# Variants of a nanobody against ribosomal protein L7AE

The target is LSU ribosomal protein L7AE from Clostridium.

Target sequence: MKDRFISFLGITKKAGKVIEGYNKCEEALKKNSCYLIIVSQETSSNTKEKFERISNNKNIPMIVAYTSKDLSYALGKEGLNIIGIKDKSMANRLLQLWNGS

Starting nanobody, numbered sequentially along the chain: EVQLVESGGGLVQPGGSLTLSCAASGSVATFLNLAWYRQAPGKKRELVAGINIFDSPTYMDSVKGRFTISRDNAKNSVYLQMNSLRAEDTAVYYCTALTLYLTPSGNNRYWGQGTLVTVSS

Folding the sequences together gives this model.
């Protein structure tokens, strides 16, 4: 089964529009340079709640989906749990793939 | 919990206009996507128009150029301006909202109760 969301996430990474990791994503949200947050399913409740709060205050959509392994494979990096998208057009496309696939 | 309240439905002549409104109550949250669906008797519910948080609208083919969707995030509201109405637009119109916090297993979408639009001479 081909997952178009994950495939496009890889394209987004190749375009240089992915933010990776807790600290960088938190900073990007606070600086209004992030349009979508993706958090792995196994991310802790406290971390999910923190990012949910920041994202909600900034009106940034947040997806809780995929394993850390799925995200890490897509982005070619180990141990990824938190990902940000710093391009509005690509964030919009990812959201369309999530909703309408 | 969020409740969506539609208004603005009614009886209108062919060629006429109506504005549908939908307001979220019980929450101040902003939504990722707000949309209008409609269902005519004996037919499947169909997407009429949607608009996401980036103000990117979509329309079904048969309403393009006649209907305009807009949102007001400060009021947590979505509107559907319906012009050049036809008998085929007769249906119950439902407002929907998709939350900013999305999970595969969660209840990410809310539905209103519907407002009836009748286009008849």
């Amino acid at each position: 089964m081909k997952d178009r969301f994950i495939s496009f996430l890889g394209i987004t990474k190749k375009a240089g529009k992915v933010i990776e990791g807790y600290n960088k994503c938190e900073e990007a949200l606070k600086k209004n340079s992030c349009y979508l947050i993706i958090v792995s399913q196994e991310t802790s409740s406290n971390t999910k709640e923190k990012f949910e709060r920041i994202s909600n205050n900034k009106n940034i959509p947040m997806i809780v989906a995929y394993t850390s392994k799925d995200l890490s494979y897509a982005l070619g990096k180990e141990g990824l749990n938190i990902i940000g998208i710093k391009d509005k057009s690509m964030a919009n496309r990812l959201l369309q793939l999530w909703n309408g696939s | 919990e969020v409740q969506l309240v539609e208004s603005g439905g009614g009886l209108v002549q062919p060629g006429g206009s109506l504005t549908l409104s939908c307001a979220a109550s019980g929450s101040v949250a902003t939504f990722l996507n707000l949309a209008w669906y409609r269902q005519a008797p004996g037919k499947k519910r169909e997407l009429v128009a949607g608009i996401n948080i980036f103000d990117s609208p979509t329309y079904m083919d048969s309403v393009k150029g006649r209907f305009t969707i807009s949102r007001d995030n400060a009021k947590n509201s979505v509107y559907l301006q319906m012009n050049s109405l036809r008998a085929e637009d007769t249906a119950v119109y439902y407002c929907t909202a998709l939350t900013l916090y999305l999970t595969p297993s969660g209840n990410n979408r809310y539905w209103g109760q519907g407002t009836l639009v009748t286009v008849s001479s």

Every structure and effect described here is a computed prediction, not a measurement.

## F54E

In the starting design, F54 in the binder's CDR2 loop rests against target residues Y35, K88, N92 and L95. With glutamate in its place, the binder is predicted to hold the target far less firmly. No reliable bound arrangement emerges. The likely cost is twofold: a broad nonpolar ring is lost, and a charge arrives beside the target's Y35 and L95. F54 stays.

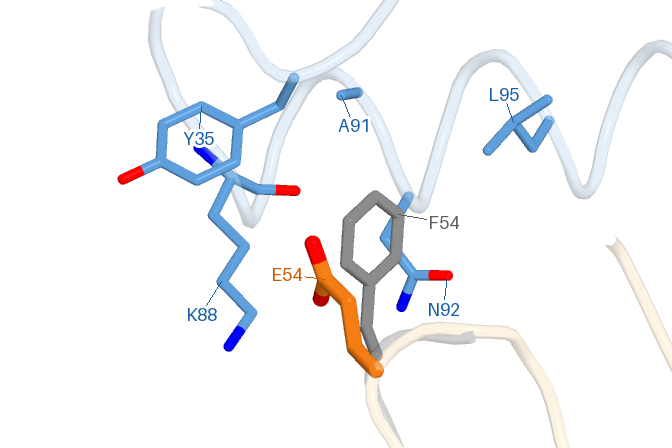
F54E laid onto the earlier pose, with the old side chain gray, the new one orange, and target residues Y35, K88, A91, N92 and L95 blue. In every panel, a dashed line is a polar contact in that particular model; the text follows the consensus of the predictions, so the two can differ.

## Y101D

The binder's Y101, in CDR3, lies against E52, M62 and V64 of the target. Swapping it for aspartate makes predicted binding much weaker, and the binder's placement becomes uncertain. Aspartate probably covers little of the two hydrophobic residues, and the target's E52 may repel it. The swap is dropped.

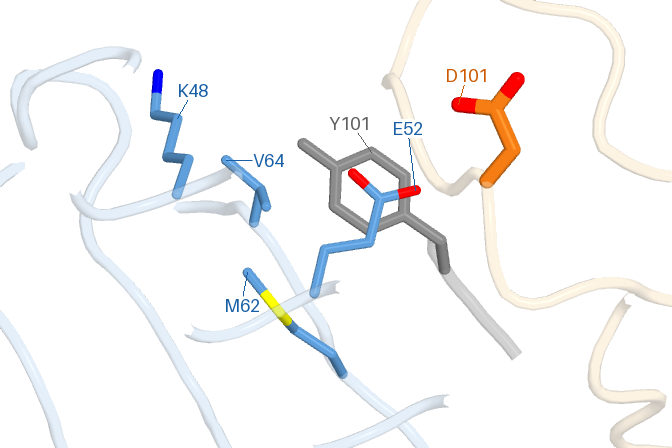
Y101D superimposed on the earlier pose, with target residues K48, E52, M62 and V64.

## F54L

Leucine replaces the binder's F54, the ring that meets the target's Y35, K88, N92 and L95. In this case, modelled binding gets much worse, with no well-defined complex. Since leucine is also hydrophobic, the site seems to need the reach or flat face of the ring as well. Phenylalanine is retained.

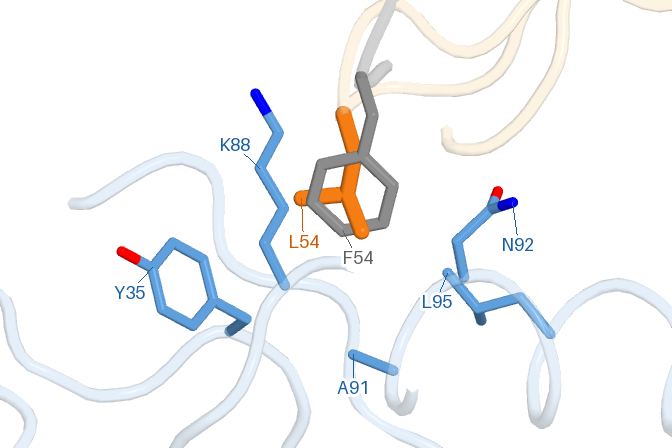
F54L among target residues Y35, K88, A91, N92 and L95.

## Y101W

This swap puts a larger aromatic group at binder position 101, where tyrosine touches the target's E52, M62 and V64. All told, the Y101W variant is expected to bind more weakly, though the loss is smaller than with aspartate. Its contacts cannot be assigned reliably. Tryptophan may preserve some nonpolar coverage while fitting less well than tyrosine, which stays.

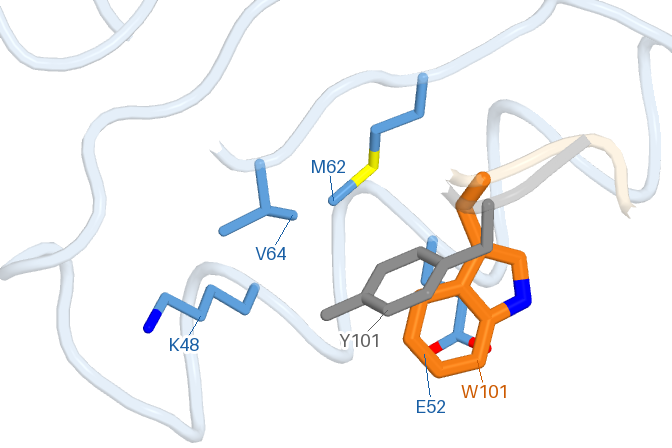
Y101W beside target residues K48, E52, M62 and V64.

## L102G

The binder's L102, in CDR3, forms backbone hydrogen bonds with M62 and V64 on a target strand, while its side chain meets the target's I63 and W98. Against the best design so far, the glycine variant is predicted to be far worse, and it has no dependable bound geometry. Glycine removes the side-chain packing, and its flexibility may also make the backbone pairing more costly. It is not kept.

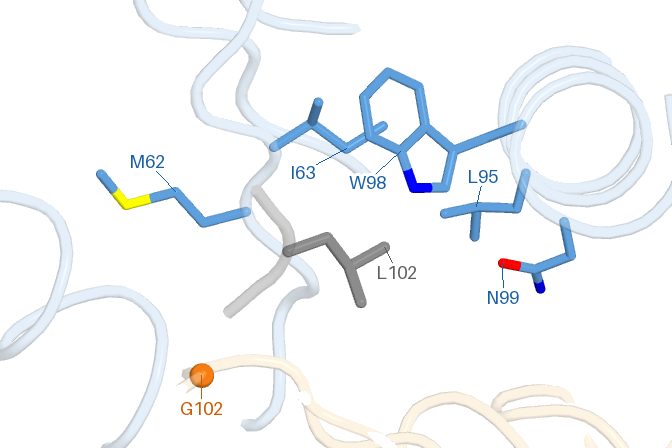
L102G laid onto the earlier pose, with target residues M62, I63, L95, W98 and N99.

## T103D

Next along CDR3, the binder's T103 leans on the target's V64. With aspartate here, the modelled binder holds the target far less firmly, and where it sits is unclear. Threonine can offer a methyl group to valine and favors an extended backbone. Aspartate does neither, which may explain the loss. T103 remains.

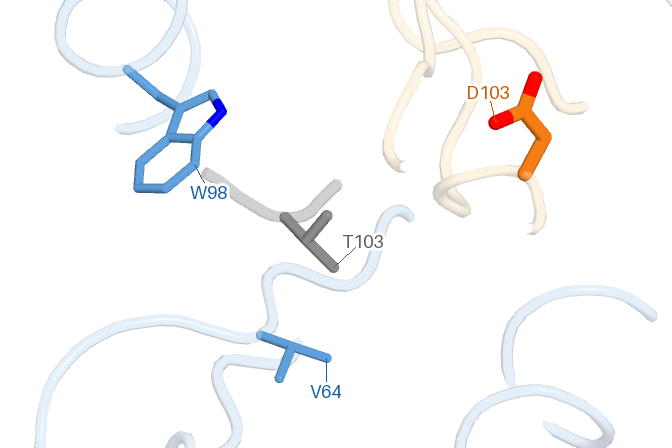
T103D overlaid on the earlier pose, with target residues V64 and W98.

## L102M

Methionine offers an unbranched chain of similar size where the binder's L102 contacts the target's I63 and W98. The swap makes computed binding much weaker and leaves the complex poorly defined. Hydrophobicity alone appears insufficient: a flexible chain may fill this space less effectively than a more rigid one. Leucine stays.

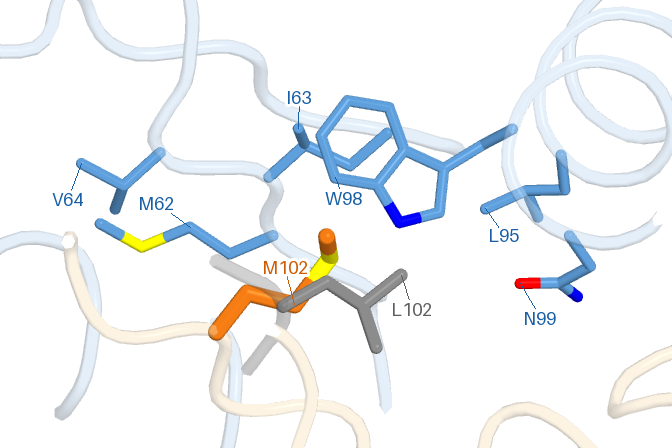
L102M laid onto the earlier pose, with target residues M62, I63, V64, L95, W98 and N99.

## L102S

Small, polar serine replaces the binder's L102, which pairs with the target strand and lies against its I63 and the nearby W98. Here, predicted binding gets much worse. There is no trustworthy arrangement to inspect, but serine could in principle form the same backbone bonds, so those bonds probably need support from nonpolar packing. The variant is set aside.

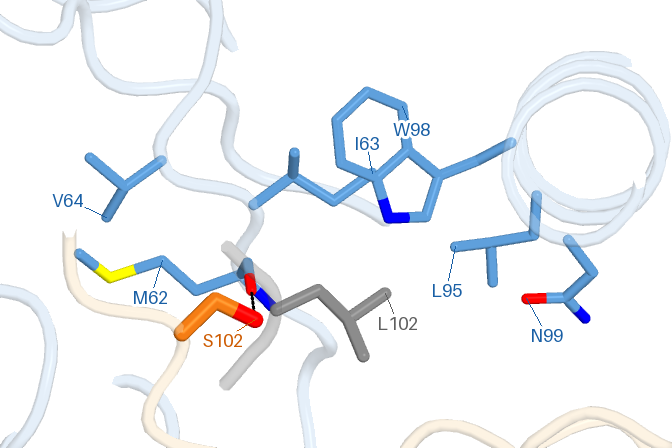
L102S near target residues M62, I63, V64, L95, W98 and N99.

## I53Y

In CDR2, the binder's I53 touches N59 in a target loop, and this swap makes it tyrosine. Overall, the variant is predicted to bind far more weakly, without a settled position on the target. The long ring may not fit where compact isoleucine does, although one swap cannot separate size from polarity. I53 is kept.

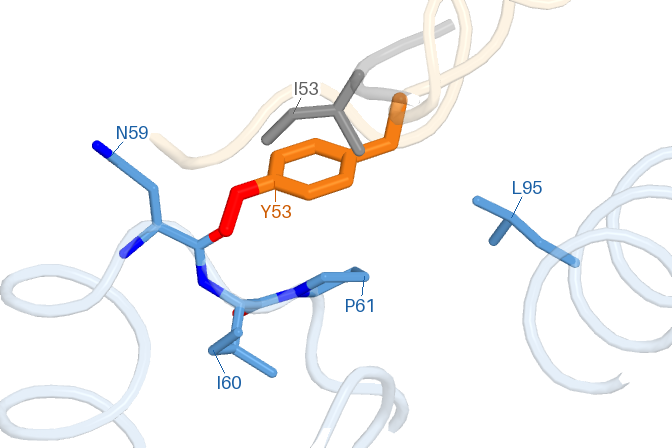
I53Y with target residues N59, I60, P61 and L95.

## F54A

Alanine trims the binder's F54 to a methyl group, removing the ring that spans the target's Y35, K88, N92 and L95. Compared with the best design so far, the computed result is far worse, and no clear binding mode remains. Together with the glutamate and leucine variants, this suggests that the ring is an anchor. It stays in place.

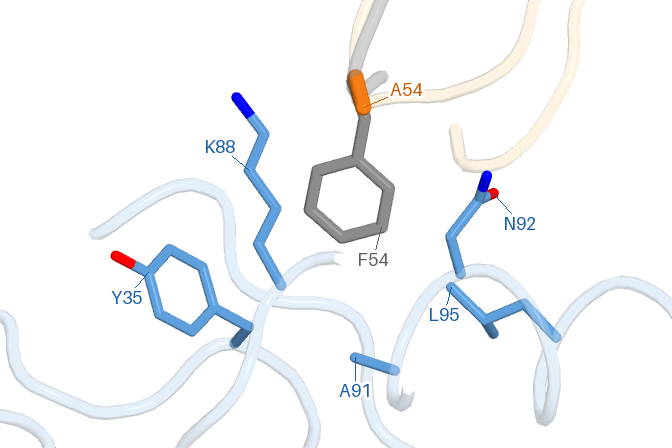
F54A superimposed on the earlier pose, with target residues Y35, K88, A91, N92 and L95.

## L102F

This variant places a ring where the binder's L102 meets the target's I63 and W98. With L102F, the binder is predicted to hold the target about as firmly as before. Phenylalanine touches the same two residues and preserves the backbone bonds to the target's M62 and V64, though the binder's P104 loses contact with the target's W98. A bulky nonpolar group of limited flexibility seems to be what serves here. Without a gain, leucine is retained.

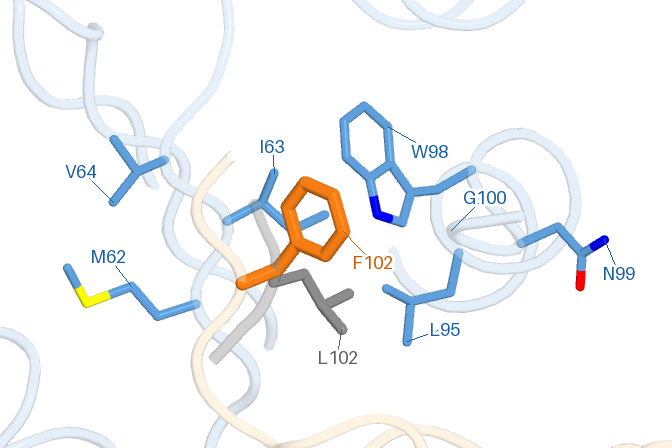
L102F beside target residues including M62, I63, V64 and W98.

## L100W

The binder's L100, in CDR3, sits against the target's N59 and P61 and shares a backbone hydrogen bond with its M62. Swapping in tryptophan makes predicted binding weaker. The new contacts are uncertain, but the large ring may crowd the target loop and disturb the adjoining backbone bond. The starting design is still the best design so far.

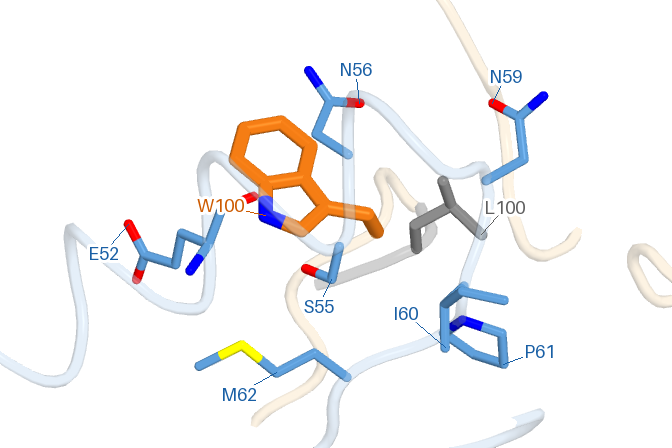
L100W with target residues including N56, N59, P61 and M62.

## P57I

The binder's P57, in CDR2, has no consistent contact with the target. When it becomes isoleucine, predicted binding gets much better. I57 has no consistent contact either, so direct interactions do not explain the gain. One possibility is that removing proline's backbone constraint lets CDR2 take a more suitable shape. P57I is carried forward in the new best design so far.

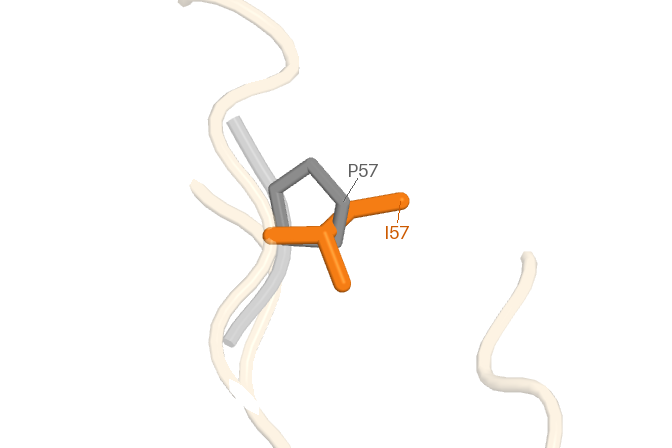
P57I, with no target residue close enough to be drawn.

## N33Q

On the design carrying P57I, this swap lengthens the binder's N33, a CDR1 residue with no persistent target contact, by one methylene. All told, the variant is expected to bind more strongly. Q33 only grazes the target's N99, while the binder's S56 gains a hydrogen bond to the target's N92. The benefit may therefore be partly indirect, through a small shift in how CDR2 sits. N33Q joins the best design so far.

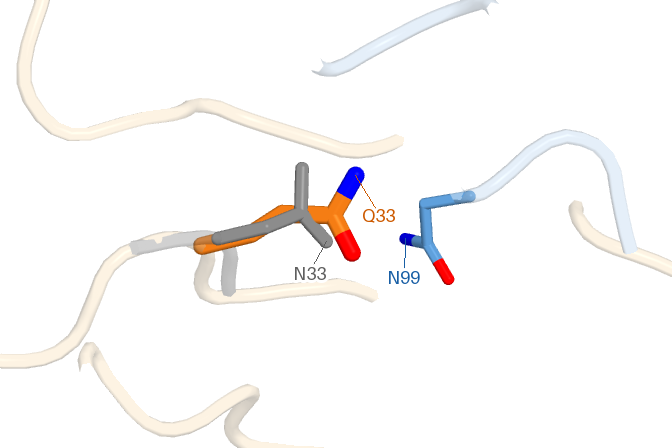
N33Q beside target residue N99.

## A29S

Serine adds a hydroxyl to the binder's A29, which lies in CDR1 and does not regularly touch the target. Set against the best design so far, the variant is predicted to be about equivalent. S29 also stays out of regular contact, so the hydroxyl probably has no target partner. The swap is not carried forward.

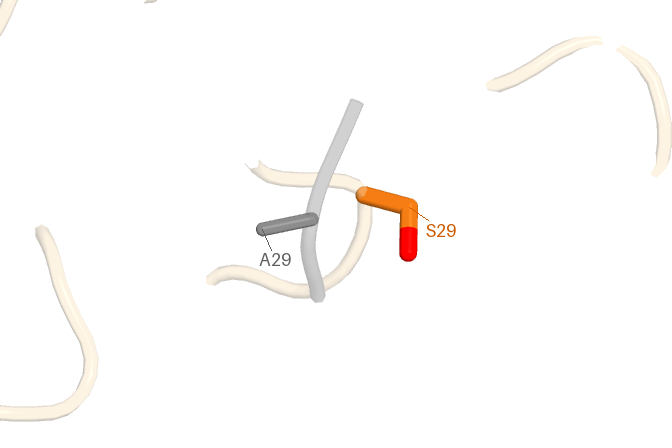
A29S, with no target residue near enough to show.

## L102A

With P57I and N33Q in place, alanine shortens the binder's L102, the partner of the target's I63 and W98. With this swap, the binder is predicted to hold the target far less firmly and cannot be placed with confidence. A methyl group is probably too small to replace the lost packing, even in the improved design. L102 stays.

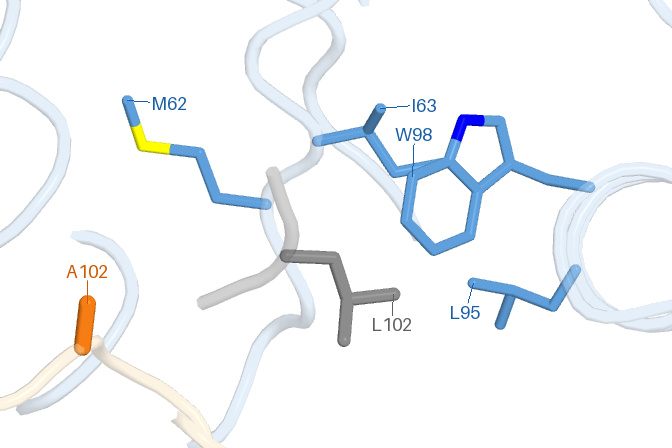
L102A laid onto the earlier pose, with target residues M62, I63, L95 and W98.

## L32A

The binder's L32, in CDR1, rests on the target's P61 and L95. Shortening it to alanine makes predicted binding stronger. A32 merely brushes L95, but CDR2 gains contacts: the binder's N52 meets the target's L95, its I53 reaches the target's P61, and its S56 hydrogen-bonds to the target's Q96. The leucine may have been keeping the neighboring loop from settling against the surface. L32A is kept.

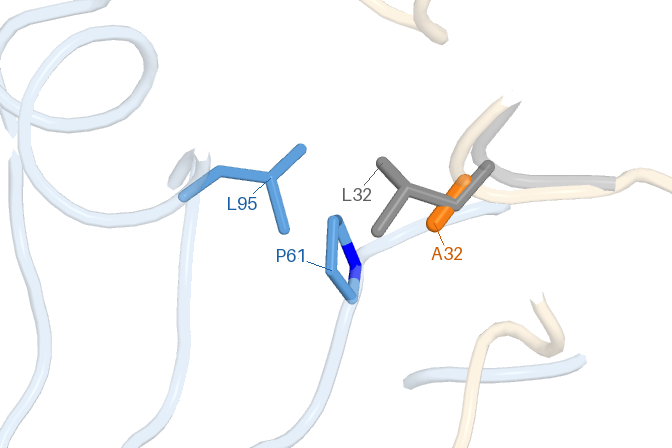
L32A with target residues P61 and L95.

## The final design

The best design overall carries L32A, N33Q and P57I. It is predicted to bind far better than the start, with a confidently modelled interface.

Final sequence: EVQLVESGGGLVQPGGSLTLSCAASGSVATFAQLAWYRQAPGKKRELVAGINIFDSITYMDSVKGRFTISRDNAKNSVYLQMNSLRAEDTAVYYCTALTLYLTPSGNNRYWGQGTLVTVSS

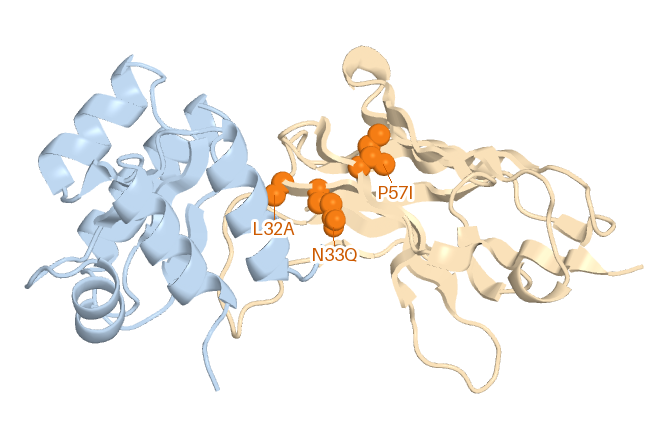
The whole final complex, with the target pale blue, the binder pale orange, and side chains that differ from the start as orange spheres.

## What this target wants from a binder

The predictions favor a CDR3 that runs along the target strand, with binder positions 100 and 102 making backbone hydrogen bonds to it at M62 and V64. Position 102 needs a substantial, fairly rigid hydrophobic side chain against the target's I63 and W98: leucine or phenylalanine serves, while glycine, alanine, serine and methionine do not. The binder's L100 and Y101 are each preferred to tryptophan, and its P104 extends the contact to the target's A65 and W98.

In CDR2, the predictions favor phenylalanine at 54, lying between the target's Y35, P61 and the helix bearing K88, A91, N92 and L95, with isoleucine preferred to tyrosine at 53. Hydrogen bonds from the binder's T30, N52 and S56 reach the target's N59, N92 and Q96 respectively, though no swap tests their importance.

Around these contacts, the favored binder residues are alanine at 32, glutamine at 33 and isoleucine in place of proline at 57, perhaps because they help CDR2 sit well. The predictions argue against the acidic swaps at 54, 101 and 103, against shrinking the anchors at 54 and 102, and against extra bulk at 53, 100 and 101.